Biochemist: The target is a peptidoglycan binding-like domain-containing protein from Chromatiaceae: MSQLIRTGSNGALVRDLQSVINLVQRPAPTLTVDGIFGPKTYAAVITFQGRSALKADGLVGPLTSRALVGAVLSMALPQLRTQPR

The starting antibody Fv, numbered sequentially along each chain, is: VH: DVQLQESGPSLVKPSQTLSLTCSVTGDSVTSDLWSWIRKFPGNRLEYMGYVLYDDVTYYNPSLKSRISITRDTSKNQYYLDLNSVTTEDTATYYCANDVGSYWGQGTLVTVSA VL: DIVLTQSPATLSVTPGNSVSLSCRASQSVGVLVHWYQQKSHESPRLLIKYASRLQSGIPSRFRGRGRGTRFRLSINSVETEDFGMYFCQQMMVDSVTFGGGTKLEIK

The two are predicted to dock like this:
Amino acid sequence: MSQLIRTGSNGALVRDLQSVINLVQRPAPTLTVDGIFGPKTYAAVITFQGRSALKADGLVGPLTSRALVGAVLSMALPQLRTQPR
Amino acid sequence: DVQLQESGPSLVKPSQTLSLTCSVTGDSVTSDLWSWIRKFPGNRLEYMGYVLYDDVTYYNPSLKSRISITRDTSKNQYYLDLNSVTTEDTATYYCANDVGSYWGQGTLVTVSA
Amino acid sequence: DIVLTQSPATLSVTPGNSVSLSCRASQSVGVLVHWYQQKSHESPRLLIKYASRLQSGIPSRFRGRGRGTRFRLSINSVETEDFGMYFCQQMMVDSVTFGGGTKLEIK
Repeated sequence: MSQLIRTGSNGALVRDLQSVINLVQRPAPTLTVDGIFGPKTYAAVITFQGRSALKADGLVGPLTSRALVGAVLSMALPQLRTQPR
Repeated sequence: DVQLQESGPSLVKPSQTLSLTCSVTGDSVTSDLWSWIRKFPGNRLEYMGYVLYDDVTYYNPSLKSRISITRDTSKNQYYLDLNSVTTEDTATYYCANDVGSYWGQGTLVTVSA
Repeated sequence: DIVLTQSPATLSVTPGNSVSLSCRASQSVGVLVHWYQQKSHESPRLLIKYASRLQSGIPSRFRGRGRGTRFRLSINSVETEDFGMYFCQQMMVDSVTFGGGTKLEIK
């Protein structure tokens, strides 16, 4: 179960999560990318989960991870279509 | 150079509502988690609650029915309302950010008849 | 709610000696523990955040360690300005509590 990211988790995967959340959701405040899953990261995750029609439980597993990847791709694809050539 | 300053009454009568303001300068009230903490006589600290993003709050369960923490982004302030106070609510009240990097100087509030 | 138990309640030390303060949580809080110093008539001052991260401007003689339920604050070579109250705090999403404090006093 060490791959489920939640309140109290720390490390590189939490830094990655915080960076992606900042990119796709632009929470207010912007998350500090400190690798610490605290109240701010929790609030941002449940907001993202709710917007993505996921269970808003603050647990980052495979479903939430796939939704985050999809959100990143959705941002990149429109930007590529607007560039010339 | 973030500064927090508590303001409000120093004396409140039992059964009334204690209302305090924290004025934030050097940072936006929308940029962090903002807390209220109190210190009772005898050096006991009690975390009262916080406000984060619009509707995200935490309230200490012992205060949940009596406490409200709100913010006003146009004034860059956040507020504590504590209803139905008793003499047991006499304490020094502090505003602070998230992990307590910044604290106000504290304001003593006495509840007495 | 998550109870933090600090021990000892009072710790007497001669300046120059080192001390270690304990904070025990009633259930796991990961690394979400912070340590504060409070001197008489002052606001609390953050020393250590997230169990082990030294706050900017705090002397390196302060060190924090722990995760889960057991946390310690160490002060190497206590200086006269270090006397006062020390509090641990945990900040989980559904519970935020302080410990009862340890008074560090001159022996």

Where do they meet?

Structural biologist: Every structure and outcome here is computed, not measured. The heavy chain faces the target's helical stretch from Pro39 to Thr47, and the light chain mostly faces loops around Asn10 and Ile36. Residues without a chain label are the target's.

Biochemist: Heavy-chain Thr30 grazes Ala28 and Pro29, light-chain Leu32 meets Gly8 and Gly38, and light-chain Val93 meets Tyr42. With isoleucine, phenylalanine and glycine respectively, which way does binding move?

Structural biologist: Downward, most likely. No reliable pose emerges to single out a culprit, so the starting antibody remains our working design.

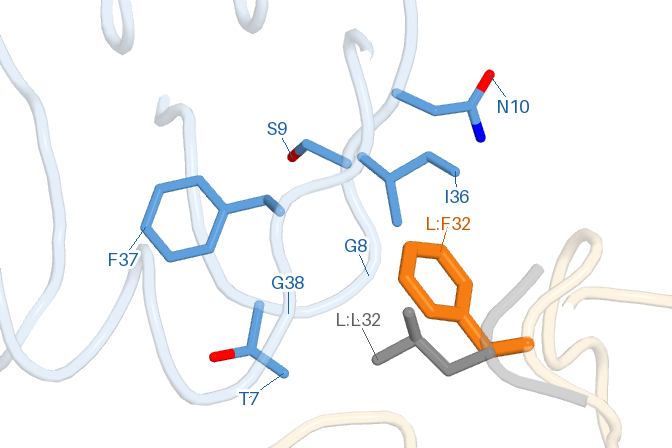
Light-chain leucine 32 to phenylalanine near Gly8 and Gly38, with the old side chain gray, the new orange and the target blue. Throughout, dashed lines are the polar contacts of just the one model drawn; the text goes by what most predictions agree on, which may be fewer bonds.

Biochemist: Heavy-chain Tyr53 contacts Ala28, Pro29, Ala43 and the Lys40 backbone, while light-chain Val31 meets Asn10. What do threonine and lysine, respectively, do to affinity?

Structural biologist: They are predicted to raise it, and both are kept. Each barely reaches the target, but heavy-chain Leu52 gains Pro39, and heavy-chain Val56 gains Tyr42 and Ile46. That repacking may explain it.

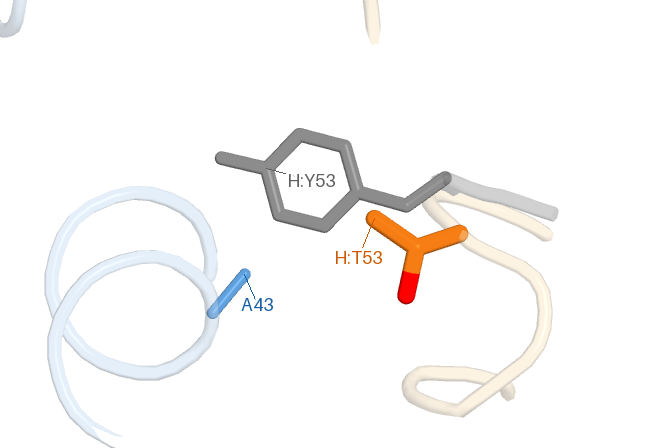
Heavy-chain tyrosine 53 to threonine beside Ala43.

Biochemist: Heavy-chain Tyr50 brushes Pro39, and light-chain Leu32 rests on Gly38. Would histidine and lysine, respectively, loosen the grip?

Structural biologist: Yes, the predicted grip loosens greatly, with no dependable pose. Burying a charge against glycine could be costly, though either change may be responsible.

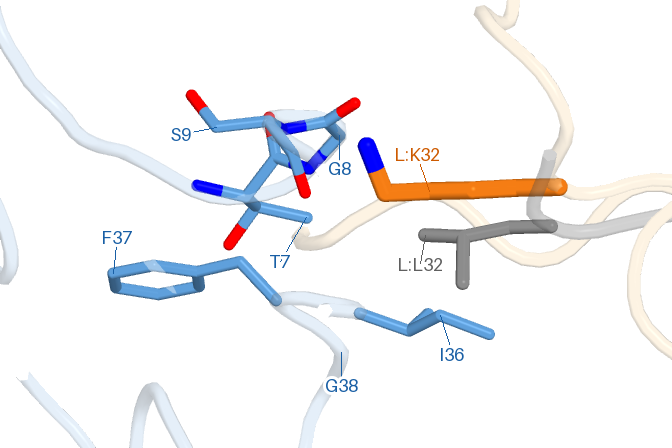
Light-chain leucine 32 to lysine near Gly8 and Gly38.

Biochemist: Heavy-chain Asp32 forms a salt bridge with Lys40. Does changing it to proline leave less affinity?

Structural biologist: Yes, less is expected. Proline only skims Lys40, and heavy-chain Leu52 and Val56 lose contacts. The missing charge pair probably matters.

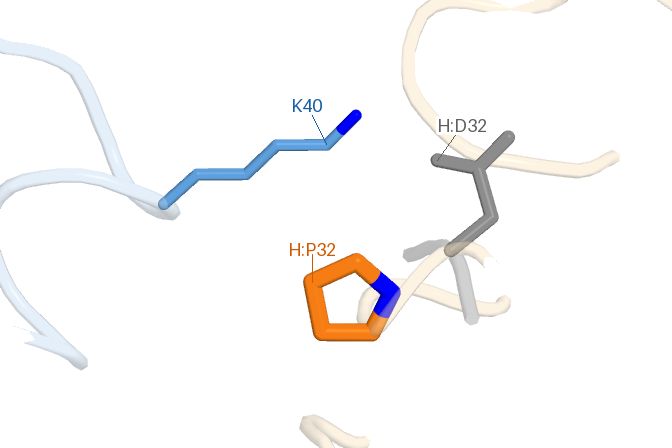
Heavy-chain aspartate 32 to proline beside Lys40.

Biochemist: Take heavy-chain aspartate 55 to glycine, light-chain lysine 31 to isoleucine and light-chain glutamine 55 to histidine. Only the lysine keeps any contact, lightly, with Asn10. Do they improve or spoil binding?

Structural biologist: They spoil predicted binding badly. Without a credible pose, the contacts offer no explanation.

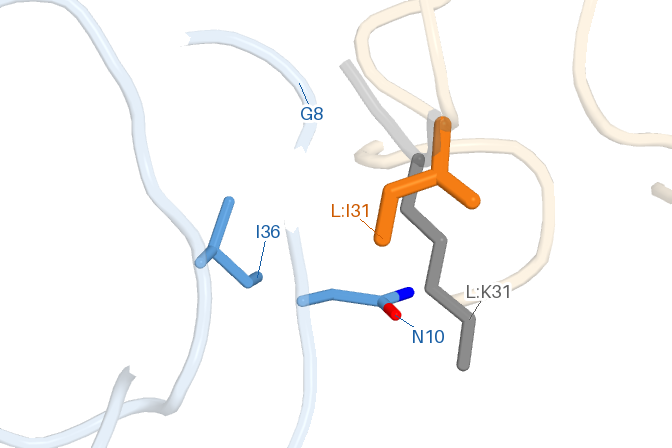
Light-chain lysine 31 to isoleucine near Gly8, Asn10 and Ile36.

Biochemist: Heavy-chain Asp98 lies against Lys40 and forms a salt bridge with it. Does tyrosine there sacrifice strength?

Structural biologist: Yes, a great deal in the prediction, and the pose becomes uncertain. The ring removes a negative charge and may crowd the lysine.

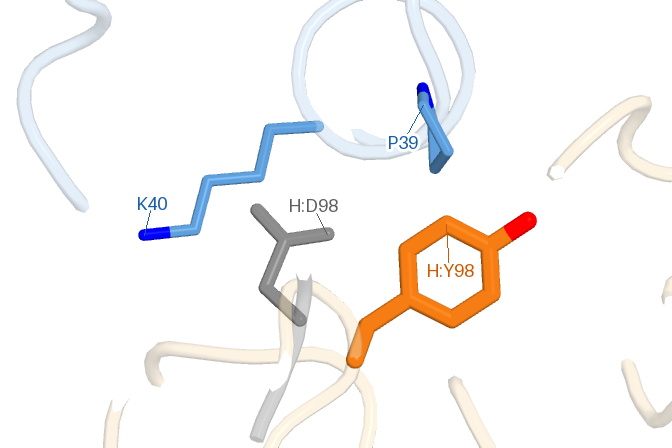
Heavy-chain aspartate 98 to tyrosine near Pro39 and Lys40.

Biochemist: Heavy-chain Asp32 pairs with Lys40, and light-chain Gly30 grazes Gly8. Where would threonine and glutamate, respectively, take binding?

Structural biologist: Probably downward. Glutamate settles against Gly8, and threonine hydrogen-bonds to Lys40. Given the proline result, a neutral partner seems a poor substitute for aspartate, though glutamate may contribute.

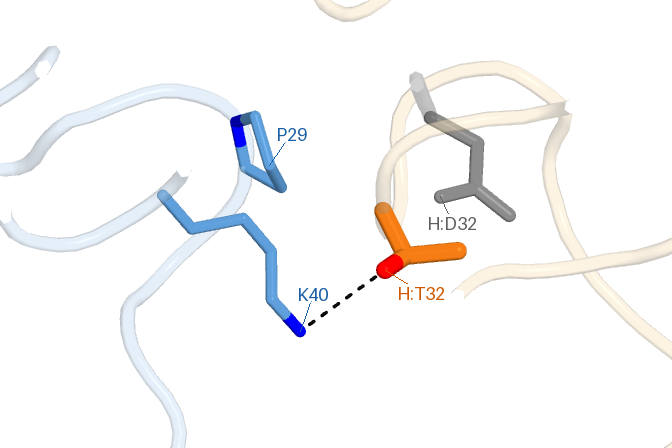
Heavy-chain aspartate 32 to threonine near Pro29 and Lys40.

Biochemist: What does light-chain lysine 31 to isoleucine do alone, replacing that faint contact with Asn10?

Structural biologist: It lowers predicted affinity. Isoleucine reaches both Asn10 and Ile36, but heavy-chain Leu52 loses Pro39 and light-chain Met92 loses Gly8. Extra local packing may come at the expense of the overall fit.

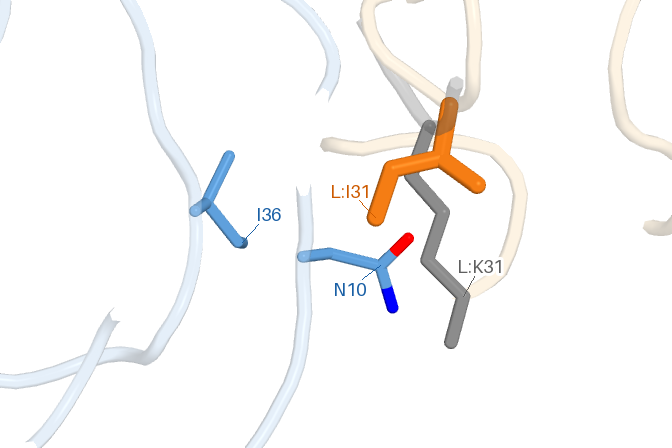
Light-chain lysine 31 to isoleucine beside Asn10 and Ile36.

Biochemist: Would heavy-chain aspartate 98 to tryptophan, in place of the Lys40 salt bridge, loosen the grip?

Structural biologist: Yes, sharply, according to the prediction, and no trustworthy pose remains. As with tyrosine, lost charge, added bulk or both could be responsible.

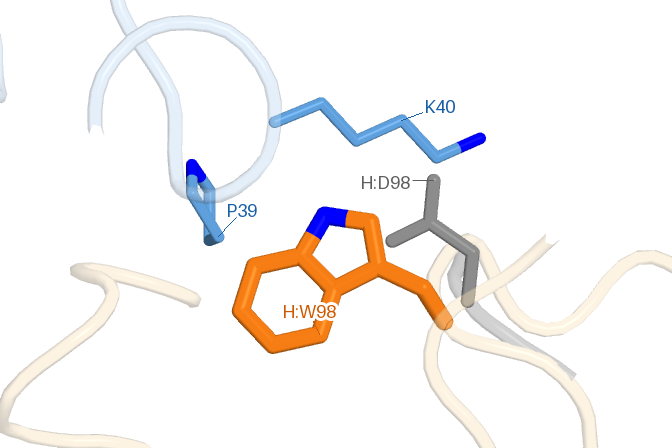
Heavy-chain aspartate 98 to tryptophan near Pro39 and Lys40.

Biochemist: Take heavy-chain leucine 33 to methionine, threonine 53 to tyrosine and aspartate 55 to valine. The leucine meets Pro39, the threonine brushes Ala43, and the aspartate has no steady partner. Is less affinity retained?

Structural biologist: No, it is predicted to hold far more, and becomes the working design. Methionine keeps Pro39, the restored tyrosine sits on Ala43, and valine covers Ala43 and Ile46. Nonpolar side chains plausibly suit this hydrophobic helix face, though no single change can take the credit.

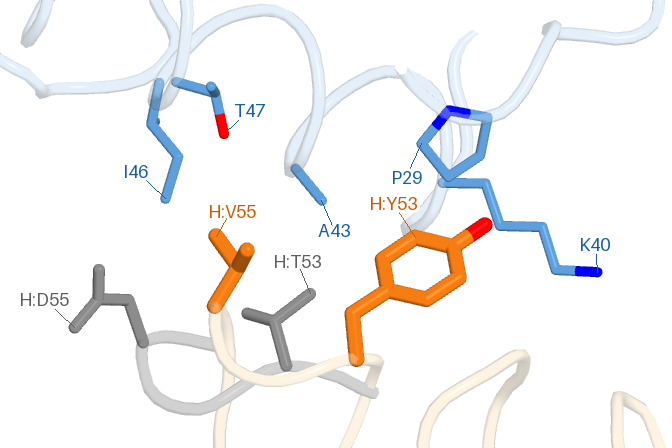
Heavy-chain threonine 53 to tyrosine and aspartate 55 to valine near Pro29, Ala43 and Ile46.

Biochemist: Heavy-chain Leu52 spans Pro39, Lys40 and Ala43, light-chain Leu32 meets Gly38, and light-chain Arg53 forms a salt bridge with Asp34. Do serine, isoleucine and lysine, respectively, help or harm?

Structural biologist: They harm predicted binding severely, leaving no convincing pose. Serine may be too small and polar for that patch, but the changes can't be separated.

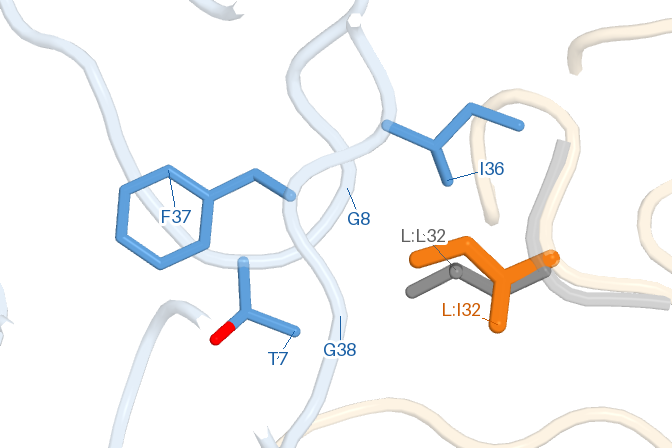
Light-chain leucine 32 to isoleucine near Gly8 and Gly38.

Biochemist: Consider heavy-chain leucine 52 to tryptophan and tyrosine 53 to glutamine. Both old residues touch Ala43, and the leucine also touches Pro39 and Lys40. Is strength sacrificed?

Structural biologist: Yes, a large loss is expected. Both new residues meet Pro29 and neither holds Ala43. Tryptophan keeps Lys40 but loses Pro39, suggesting a poorer fit along the helix.

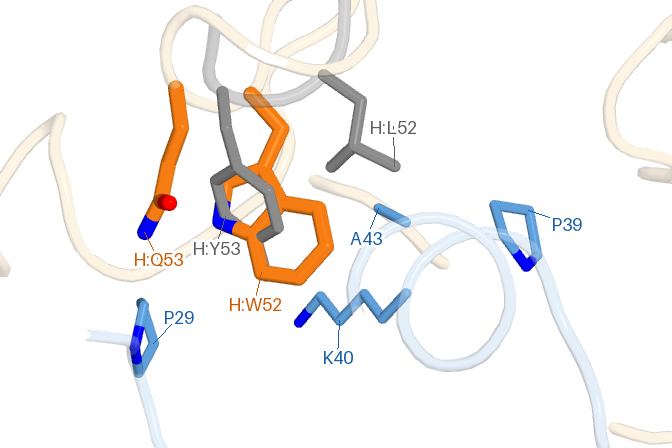
Heavy-chain leucine 52 to tryptophan and tyrosine 53 to glutamine near Pro29, Pro39, Lys40 and Ala43.

Biochemist: Heavy-chain Met33 meets Pro39, and light-chain Lys31 now rests against Asn10. With leucine and isoleucine, respectively, which way does binding go?

Structural biologist: Down, most likely. Leucine keeps Pro39 and isoleucine adds Ile36, but the Asp34 salt bridge disappears. Isoleucine was already unfavorable alone, so this says little about methionine.

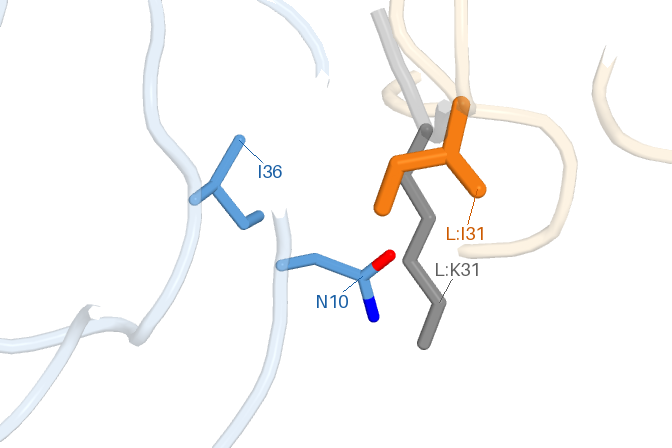
Light-chain lysine 31 to isoleucine beside Asn10 and Ile36.

Biochemist: What about heavy-chain leucine 52 to methionine, at Pro39, Lys40 and Ala43, with light-chain leucine 32 to phenylalanine, at Gly38?

Structural biologist: Predicted affinity falls steeply, and the pose is unresolved. Both sites may need leucine's shape, although neither was changed alone.

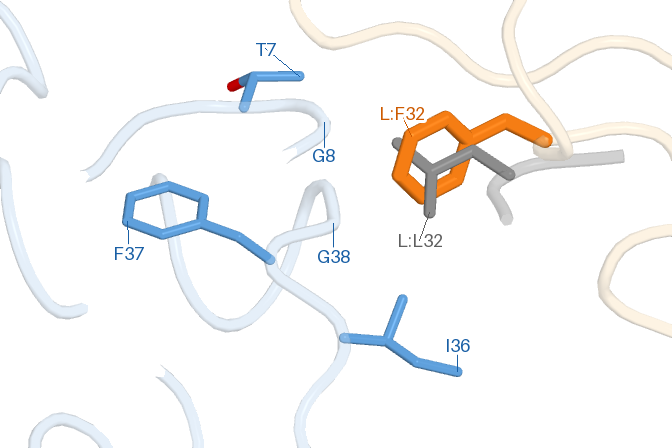
Light-chain leucine 32 to phenylalanine near Gly8 and Gly38.

Biochemist: Light-chain Met91 lies against Pro39. Would histidine there loosen the grip?

Structural biologist: No, the predicted grip tightens, so the change is kept. Histidine only grazes Pro39, and light-chain Met92 loses Gly8, so the contacts don't explain the gain.

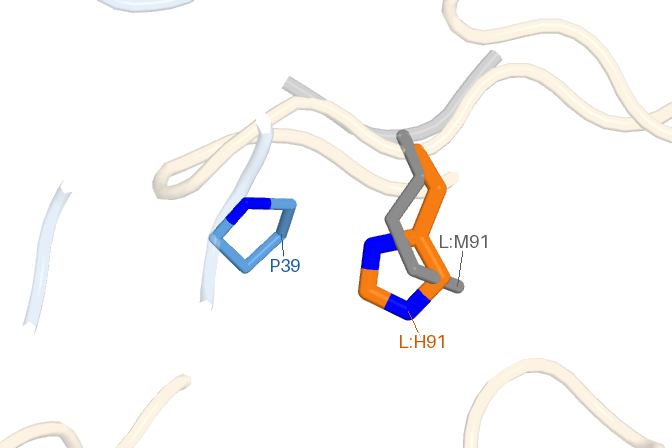
Light-chain methionine 91 to histidine beside Pro39.

Biochemist: Which design is best overall?

Structural biologist: That one, with a confidently modelled interface and far better predicted binding than the start: VH: DVQLQESGPSLVKPSQTLSLTCSVTGDSVTSDMWSWIRKFPGNRLEYMGYVLYDVVTYYNPSLKSRISITRDTSKNQYYLDLNSVTTEDTATYYCANDVGSYWGQGTLVTVSA VL: DIVLTQSPATLSVTPGNSVSLSCRASQSVGKLVHWYQQKSHESPRLLIKYASRLQSGIPSRFRGRGRGTRFRLSINSVETEDFGMYFCQQHMVDSVTFGGGTKLEIK

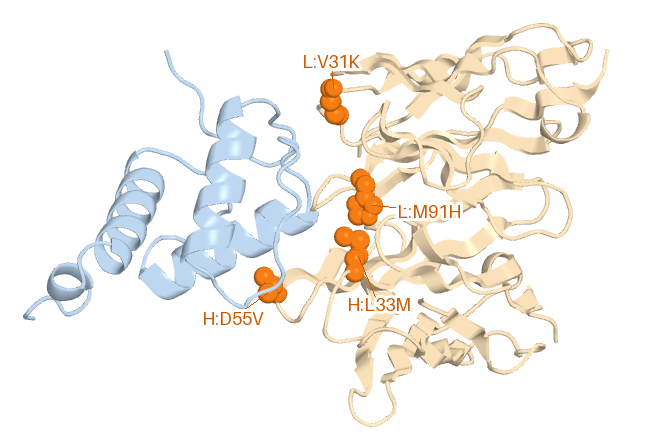
The final complex, with the target pale blue, the binder pale orange and side chains differing from the start as orange spheres.

Biochemist: So what does this target want?

Structural biologist: The predictions favor heavy-chain aspartates at 32 and 98 for Lys40, and largely nonpolar cover over Pro39, Tyr42, Ala43 and Ile46 from heavy-chain Met33, Leu52, Tyr53, Val55 and Val56. At the loops, they favor light-chain Lys31 by Asn10 and, more tentatively, light-chain Leu32 against the glycines and Arg53 opposite Asp34. Light-chain position 91 prefers histidine to methionine.

They argue against removing either aspartate, especially for an aromatic at heavy-chain 98, and against isoleucine at light-chain 31. Replacing heavy-chain Leu52 or light-chain Leu32 also looks risky, though that evidence comes only from combined changes.